# Recognizing an exposed hydrophobic patch on a myelin P2-like protein

The site on the myelin P2-like protein of *Amphiura filiformis* mixes aliphatic and aromatic side chains with lysines and polar groups, spread over a helix and nearby loops. A binder must cover the oily surface without stripping water from polar atoms that it cannot partner. Here a 68-residue helical minibinder faces that problem, and each mutant is compared with the incumbent, the best design so far. All structures are predicted, and every effect on binding is a computed judgment of the modelled interface rather than a measurement.

Target sequence: MDKFCGKYSLEKSENFDEFMKALGVNIALRKIAQFNKSQMTISQEGDHITFFSESSFKNFKVTFKLGEDFSDTSPDGRKVINNMYLEDGKLIQKEKPAPGESGKEVTYVRDIDANGDLVVVCTVEDITCKRFFKKI

Starting binder: GLEPEDIEELFDQFRELIIEARNDGNQETIINILEEIVDAYKDDPEVSEKLEEILRRAKKLLKPTYYK

A model of the two together, with the target as the first chain:
């Protein structure tokens, strides 16, 4: 986890509109998300990890333990169950609809590149998106 | 890309977001994002003109409410 801890600023995204469209996100919210400038802070205290996303539109904060299911609401309003774990030095997030909810399963794979920057690969069905965050 | 036939659907969705943001005091943030979107499409006059119309209609929704 140590390599992931830090503050990052969203720099660019690839195929993000198609990814959100596959999740059923409406057009206006997709445009807001594409133009919204956000920062991500990843921190750890003990076995608790916190993701804090800040922007002028909305702030999101979640605290979790590796390997434990936790309930959350996605940025687009879906009620979900997440599980986060480390695999081959990458941080894997498995997101599925909460009990009683319909929807699609999403996988996020986070890694740190050679420059120390955060790369997030988002997958739903056969659609892959990349989001690039620069360490600040 | 935006498609021309999506513009009324796009305005209706922004209208709902603006109404929700008004209750939370975030309507200016939505307007600022819309202005950035319009600027980003400035090199496509057909799309830019429709987005400018959406922005103008969105601003009108906020102003009349405050004057009544």
């Amino acid at each position: 986890m140590d390599k992931f801890c830090g503050k990052y600023s969203l720099e660019k995204s690839e195929n993000f509109d198609e990814f959100m469209k596959a999740l059923g996100v409406n057009i206006a919210l997709r445009k807001i998300a594409q133009f919204n400038k956000s920062q991500m802070t990843i921190s750890q205290e003990g076995d608790h990890i916190t993701f804090f996303s800040e922007s002028s539109f909305k702030n999101f904060k979640v605290t979790f333990k590796l390997g434990e299911d936790f309930s959350d609401t996605s940025p687009d309003g879906r009620k979900v169950i997440n599980n986060m774990y480390l695999e081959d030095g990458k941080l894997i997030q498995k997101e599925k609809p909460a009990p009683g909810e319909s929807g699609k399963e999403v996988t996020y794979v986070r890694d740190i590149d050679a420059n120390g920057d955060l790369v997030v690969v988002c997958t739903v069905e056969d659609i892959t998106c990349k989001r690039f965050f620069k360490k600040i | 890309g935006l498609e021309p036939e999506d513009i009324e659907e796009l305005f209706d969705q922004f209208r709902e977001l603006i109404i929700e943001a008004r209750n939370d005091g975030n309507q200016e943030t939505i307007i600022n994002i819309l202005e950035e979107i319009v600027d980003a499409y400035k090199d496509d006059p057909e799309v830019s003109e429709k987005l400018e119309e959406i922005l103008r209609r969105a601003k009108k929704l906020l102003k009349p409410t405050y004057y009544k």

## The binder's first helix and periphery

L10K is disfavored by the calculation. In the binder's first helix, L10 rests against target I27 and A28, and with lysine there the binder cannot be placed reliably. A charge probably suits this nonpolar surface poorly.

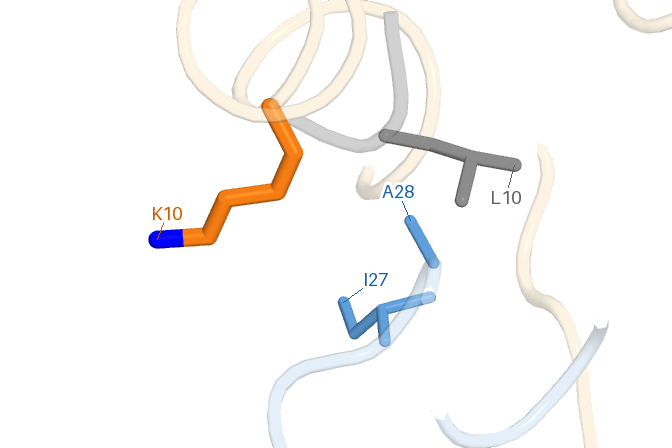
L10K is overlaid on the earlier pose beside target I27 and A28, with the old side chain gray, the new one orange and target residues blue. Here and below, any dashes link polar atoms that lie close in one sampled model; the text counts only contacts that most of the models share.

P45D leaves predicted binding about the same and is not kept. Neither proline nor aspartate at this third-helix position makes a lasting contact with the target, which likely explains the indifference.

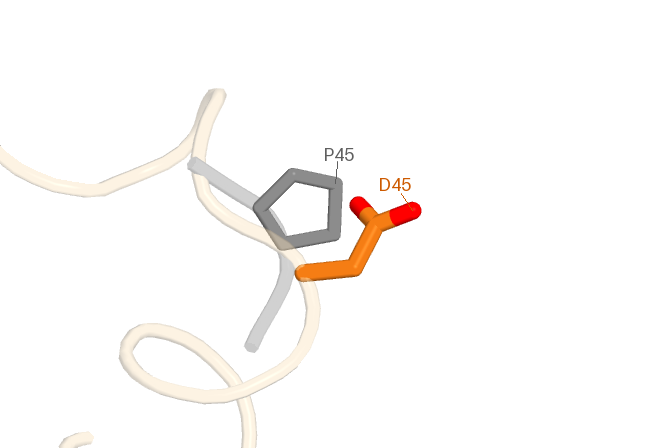
P45D is shown with no target residue near enough to draw.

The E9V mutant is predicted to bind more weakly. Binder E9 lies against target I27, whereas valine leaves the docking uncertain. Although more hydrophobic, valine is shorter and β-branched, so it may lose reach or unsettle the first helix.

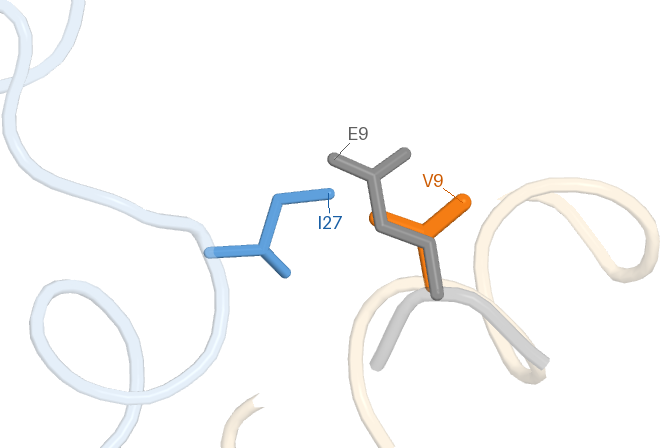
E9V is overlaid on the earlier pose beside target I27.

The calculation disfavors Q13Y/F14W. Binder Q13 touches target N26 and I27 and hydrogen-bonds to the backbone of I27 and A28, while binder F14 covers target A28 and I32. The mutant has no dependable placement. The larger rings may crowd the site, but neither edit can be blamed individually.

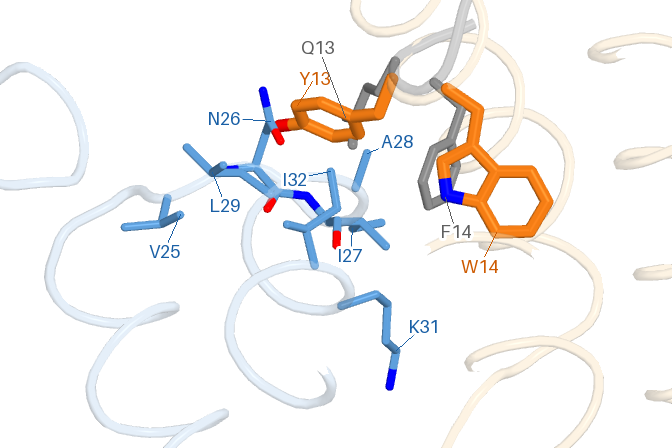
Q13Y/F14W is overlaid on the earlier pose, with target residues including N26, I27, A28 and I32.

## Along the target helix and its flanks

I37M is predicted to bind more tightly and becomes the incumbent. From the binder's second helix, isoleucine contacts target K31 and F35; methionine keeps both and adds I32. Binder I33 and E36 also gain contact with target F35. The longer, flexible chain plausibly fits this uneven surface more closely.

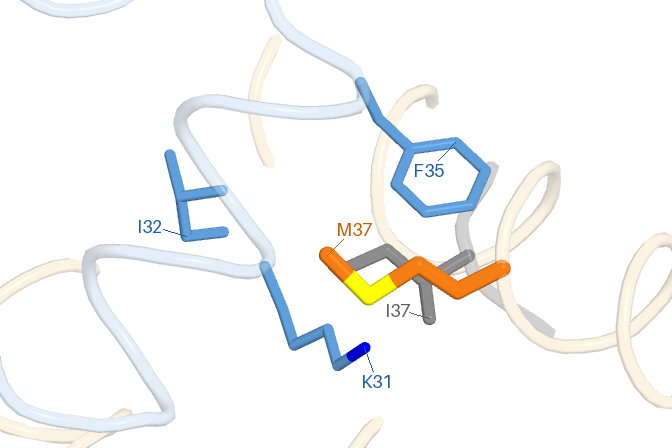
I37M is shown with target K31, I32 and F35.

Q13D is strongly disfavored by the calculation. In the incumbent, Q13 meets target N26 and hydrogen-bonds to the backbone of target A28; with aspartate, no clear binding mode emerges. The shorter, charged side chain probably cannot reproduce that geometry.

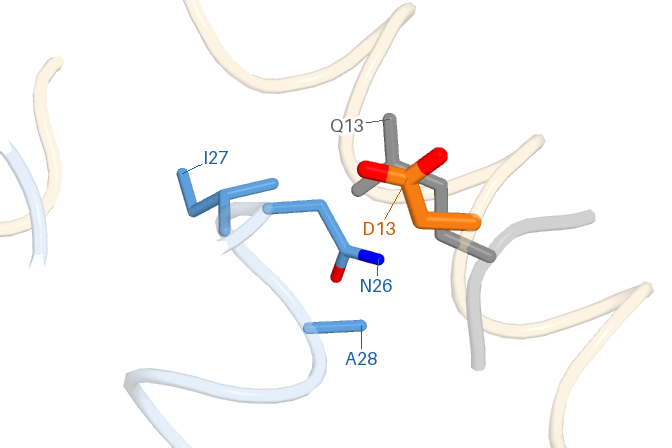
Q13D is shown with target N26, I27 and A28.

Weaker binding is predicted for I33E. This second-helix isoleucine sits against target I32 and F35, and glutamate leaves the complex poorly defined. Dehydrating a carboxylate between hydrophobic groups is a likely cost.

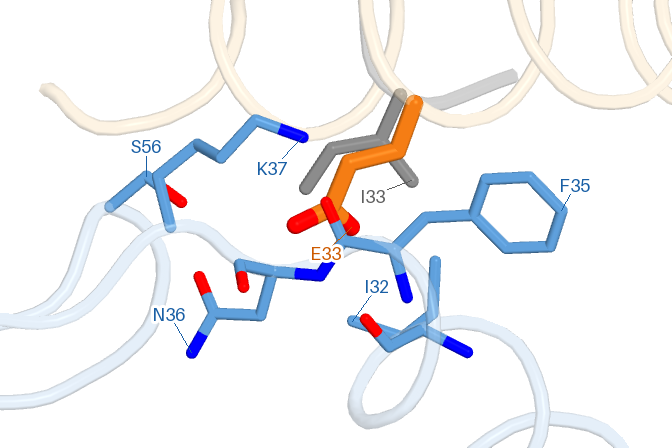
I33E is overlaid on the earlier pose near target I32, F35, N36, K37 and S56.

D24V is disfavored by the calculation. At the end of the binder's first helix, D24 only grazes target F57, yet the valine mutant cannot be docked with confidence. So faint a contact does not explain the loss.

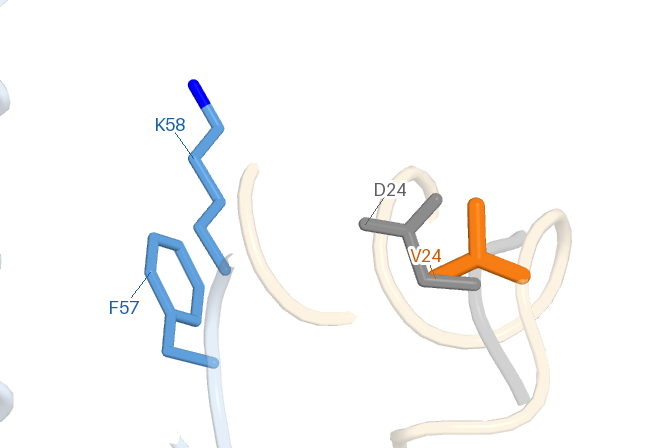
D24V is overlaid on the earlier pose beside target F57 and K58.

With Q13H, the binder is expected to bind more weakly. Glutamine's contact with target N26 and bond to the A28 backbone give way to an uncertain arrangement. Histidine can form hydrogen bonds, but its ring may present them in the wrong direction.

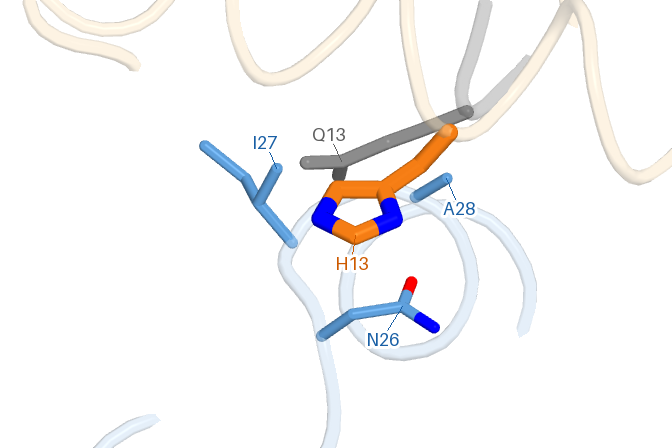
Q13H appears beside target N26, I27 and A28.

Q13S is predicted to bind far more weakly. Again no reliable complex emerges, and serine is probably too short to reach the target A28 backbone as glutamine does. Polarity alone seems insufficient here.

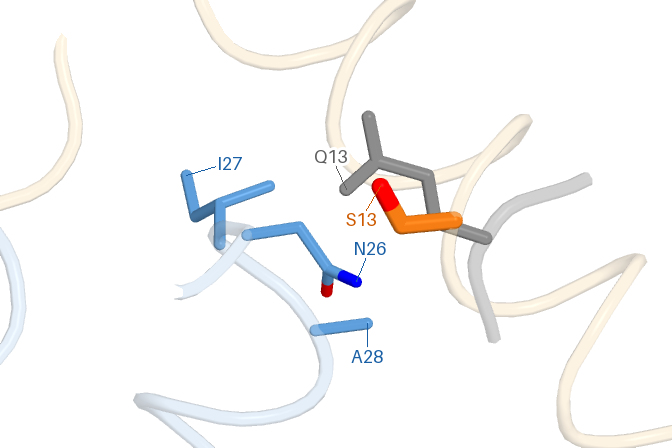
Q13S is drawn with target N26, I27 and A28.

The calculation disfavors E36P. Binder E36 leans on target F35 and forms a salt bridge with target K37, while the mutant's position is unresolved. Proline removes both the charge and a backbone NH, and may distort the second helix.

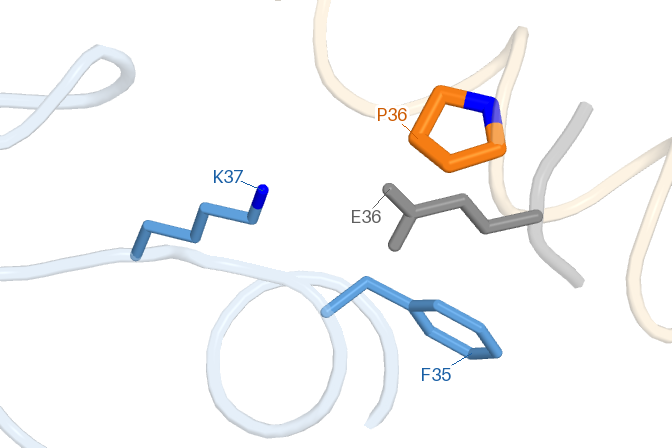
E36P is shown with target F35 and K37.

## Around the target's S56–K58 loop

D24L is favored by the calculation and joins I37M in the incumbent. A glancing contact with target F57 becomes one with K58, and binder Y41 picks up contact with target F35. Since valine fares worse than aspartate, charge removal alone is an unlikely explanation; leucine's greater reach or helix propensity may matter.

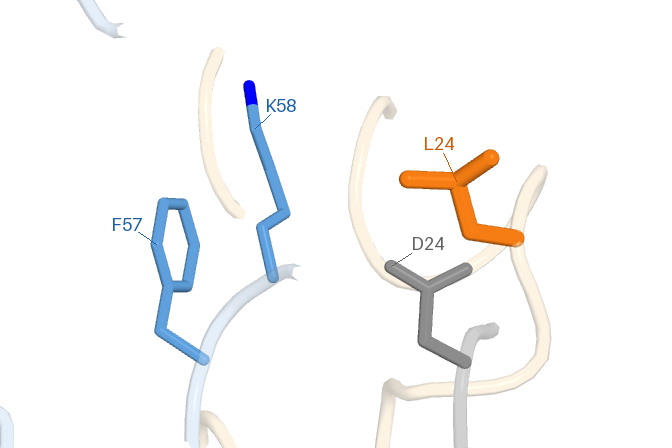
D24L is shown with target F57 and K58.

N26S/T29G is predicted to bind far more tightly, and both edits are carried forward. At the start of the second helix, binder S26 keeps asparagine's hydrogen bond to the target F57 backbone and also nestles against that residue. Binder T29 contacts target S56 and F57 and bonds to the S56 backbone, whereas glycine merely brushes S56. Binder L17 now reaches target F57. Smaller side chains may let the loop settle closer, outweighing a lost hydrogen bond, though the two contributions cannot be separated.

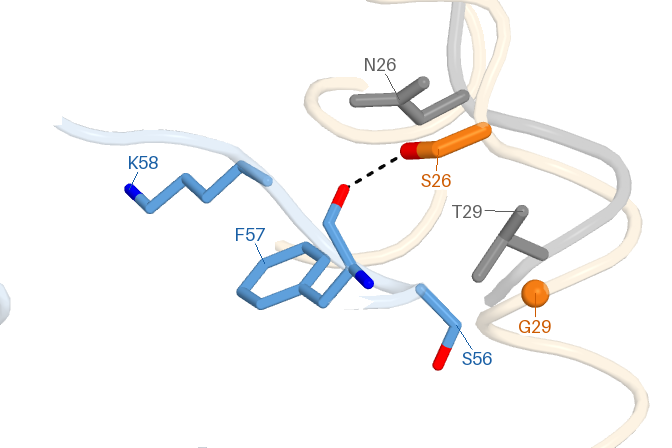
N26S/T29G is shown with target S56, F57 and K58.

The calculation strongly disfavors L17I/A21E. In the first helix, residue 17 retains target A28 and L29 but trades F57 for I32, while residue 21 leaves F57 for a salt bridge with target K58. Binder E20 loses its own bridge to that lysine, binder L24 also loses it, and binder I30 parts from target I32. Binder D6 and L10 gain contacts around target I27, suggesting a shift away from the loop that either edit could cause.

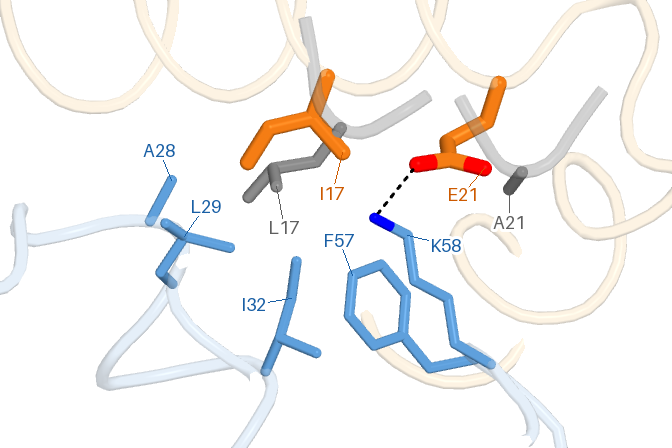
L17I/A21E is shown with target A28, L29, I32, F57 and K58.

## Between the loop and the target helix

Much weaker binding is predicted for E36K. Both side chains only skim target F35, so the direct contact explains little. Elsewhere, binder L17 and A21 lose target F57 and binder E20 loses its bridge to target K58, while binder L10 gains target I27 and A28. Charge reversal near a lysine-bearing surface may displace the binder.

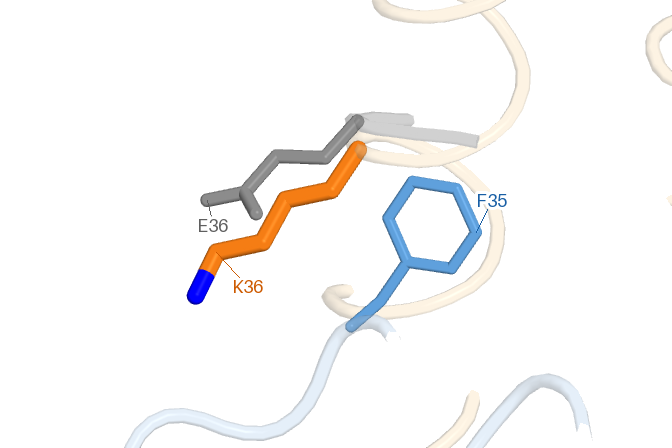
E36K is shown beside target F35.

A21E/M37I is strongly disfavored by the calculation. Binder residue 21 exchanges target F57 for a marginal touch on K58, and residue 37 loses target I32. Binder L17 loses target A28 and F57, the E20 salt bridge disappears, and binder D6, E9 and L10 meet target I27. The reversal at 37 undoes an earlier gain and both A21E mutants fare badly, but A21E is never tested alone.

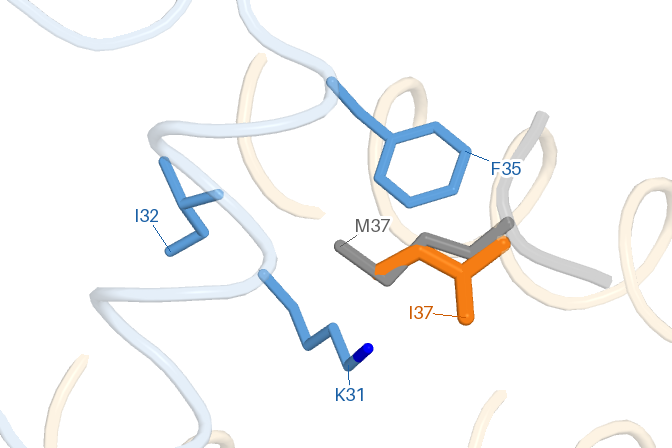
The M37I edit is shown with target K31, I32 and F35.

The E20A mutant is predicted to bind much more weakly. Binder E20, in the first helix, lies along target K58 and pairs with its charge; alanine makes no persistent contact. Binder L17 and A21 also lose target F57, and binder L24 loses target K58, as binder E9 and L10 gain contacts around target I27. The salt bridge appears to hold the neighboring nonpolar contacts in register.

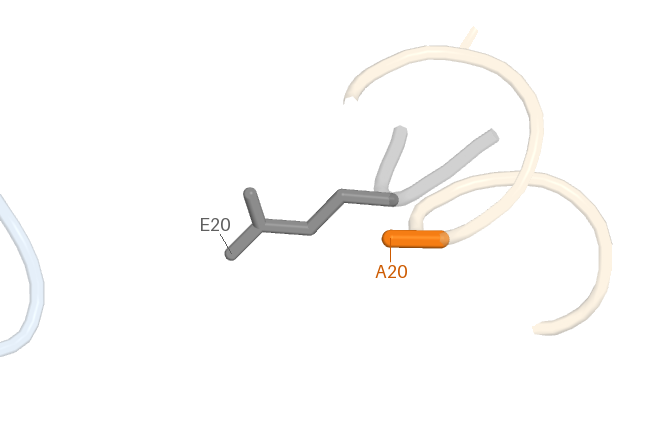
E20A is shown with the old binder overlaid on the new pose and no target residue near enough to draw.

E20Y is heavily disfavored by the calculation. Tyrosine cannot replace the salt bridge to target K58, and no convincing complex results. Taken with alanine, this suggests that bulk cannot substitute for the carboxylate.

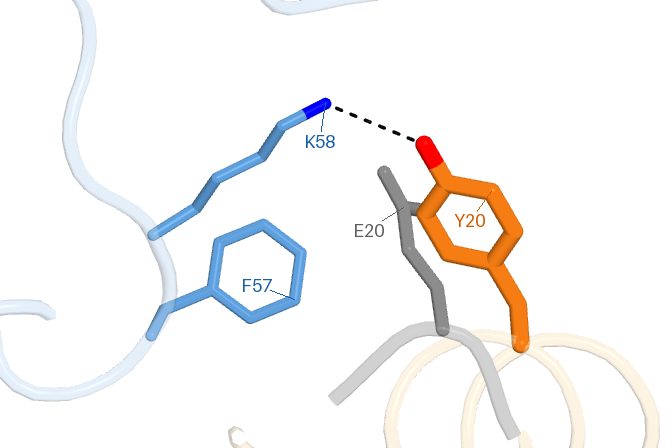
E20Y is shown with target F57 and K58.

For Y41F, the prediction is weaker binding. Phenylalanine preserves this second-helix residue's contact with target F35 but loses the hydrogen bond to target K31. Only the hydroxyl differs, so that bond is the likely reason.

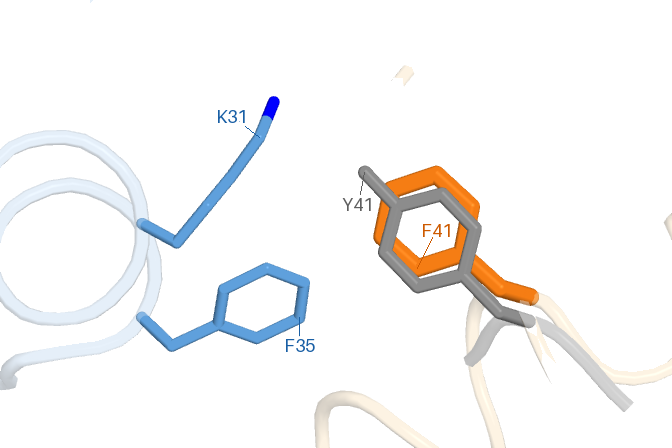
Y41F is shown with target K31 and F35.

## The interface as a whole

The best design carries D24L/N26S/T29G/I37M. Its interface is modelled with confidence, and it is predicted to bind far more tightly than the starting binder.

Final binder: GLEPEDIEELFDQFRELIIEARNLGSQEGIINILEEMVDAYKDDPEVSEKLEEILRRAKKLLKPTYYK

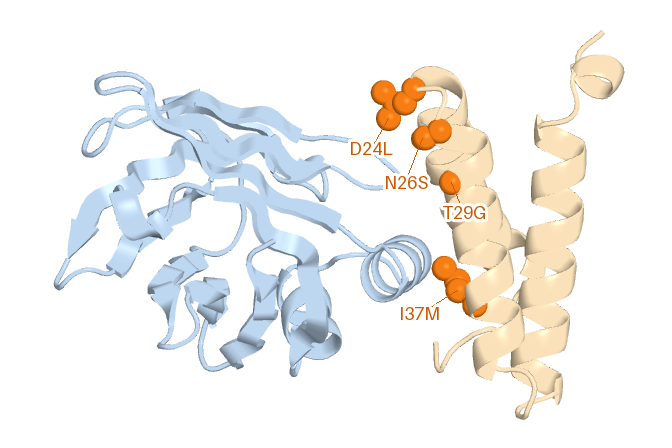
The final complex shows the target in pale blue and the binder in pale orange, with side chains that differ from the start as orange spheres.

Against the target helix, the predictions favor a hydrophobic face built from binder F14, L17, I30, I33, M37 and A40, with flexible methionine preferred to isoleucine at 37. Precise polar contacts border it: glutamine at binder position 13 for the target I27 and A28 backbone, and tyrosine at 41 for target K31.

At the loop, they favor surrounding target F57 with binder L17, A21, S26 and I30, with serine at 26 and glycine at 29 taken as a pair. Target K58 is best served by glutamate at binder position 20, with leucine at 24 alongside.

The predictions argue against the charges tried at binder positions 10 and 33, valine at 9 or 24, lysine or proline at 36, and probably glutamate at 21. Extra contacts near target I27 do not compensate for a looser modelled hold on target F57 and K58.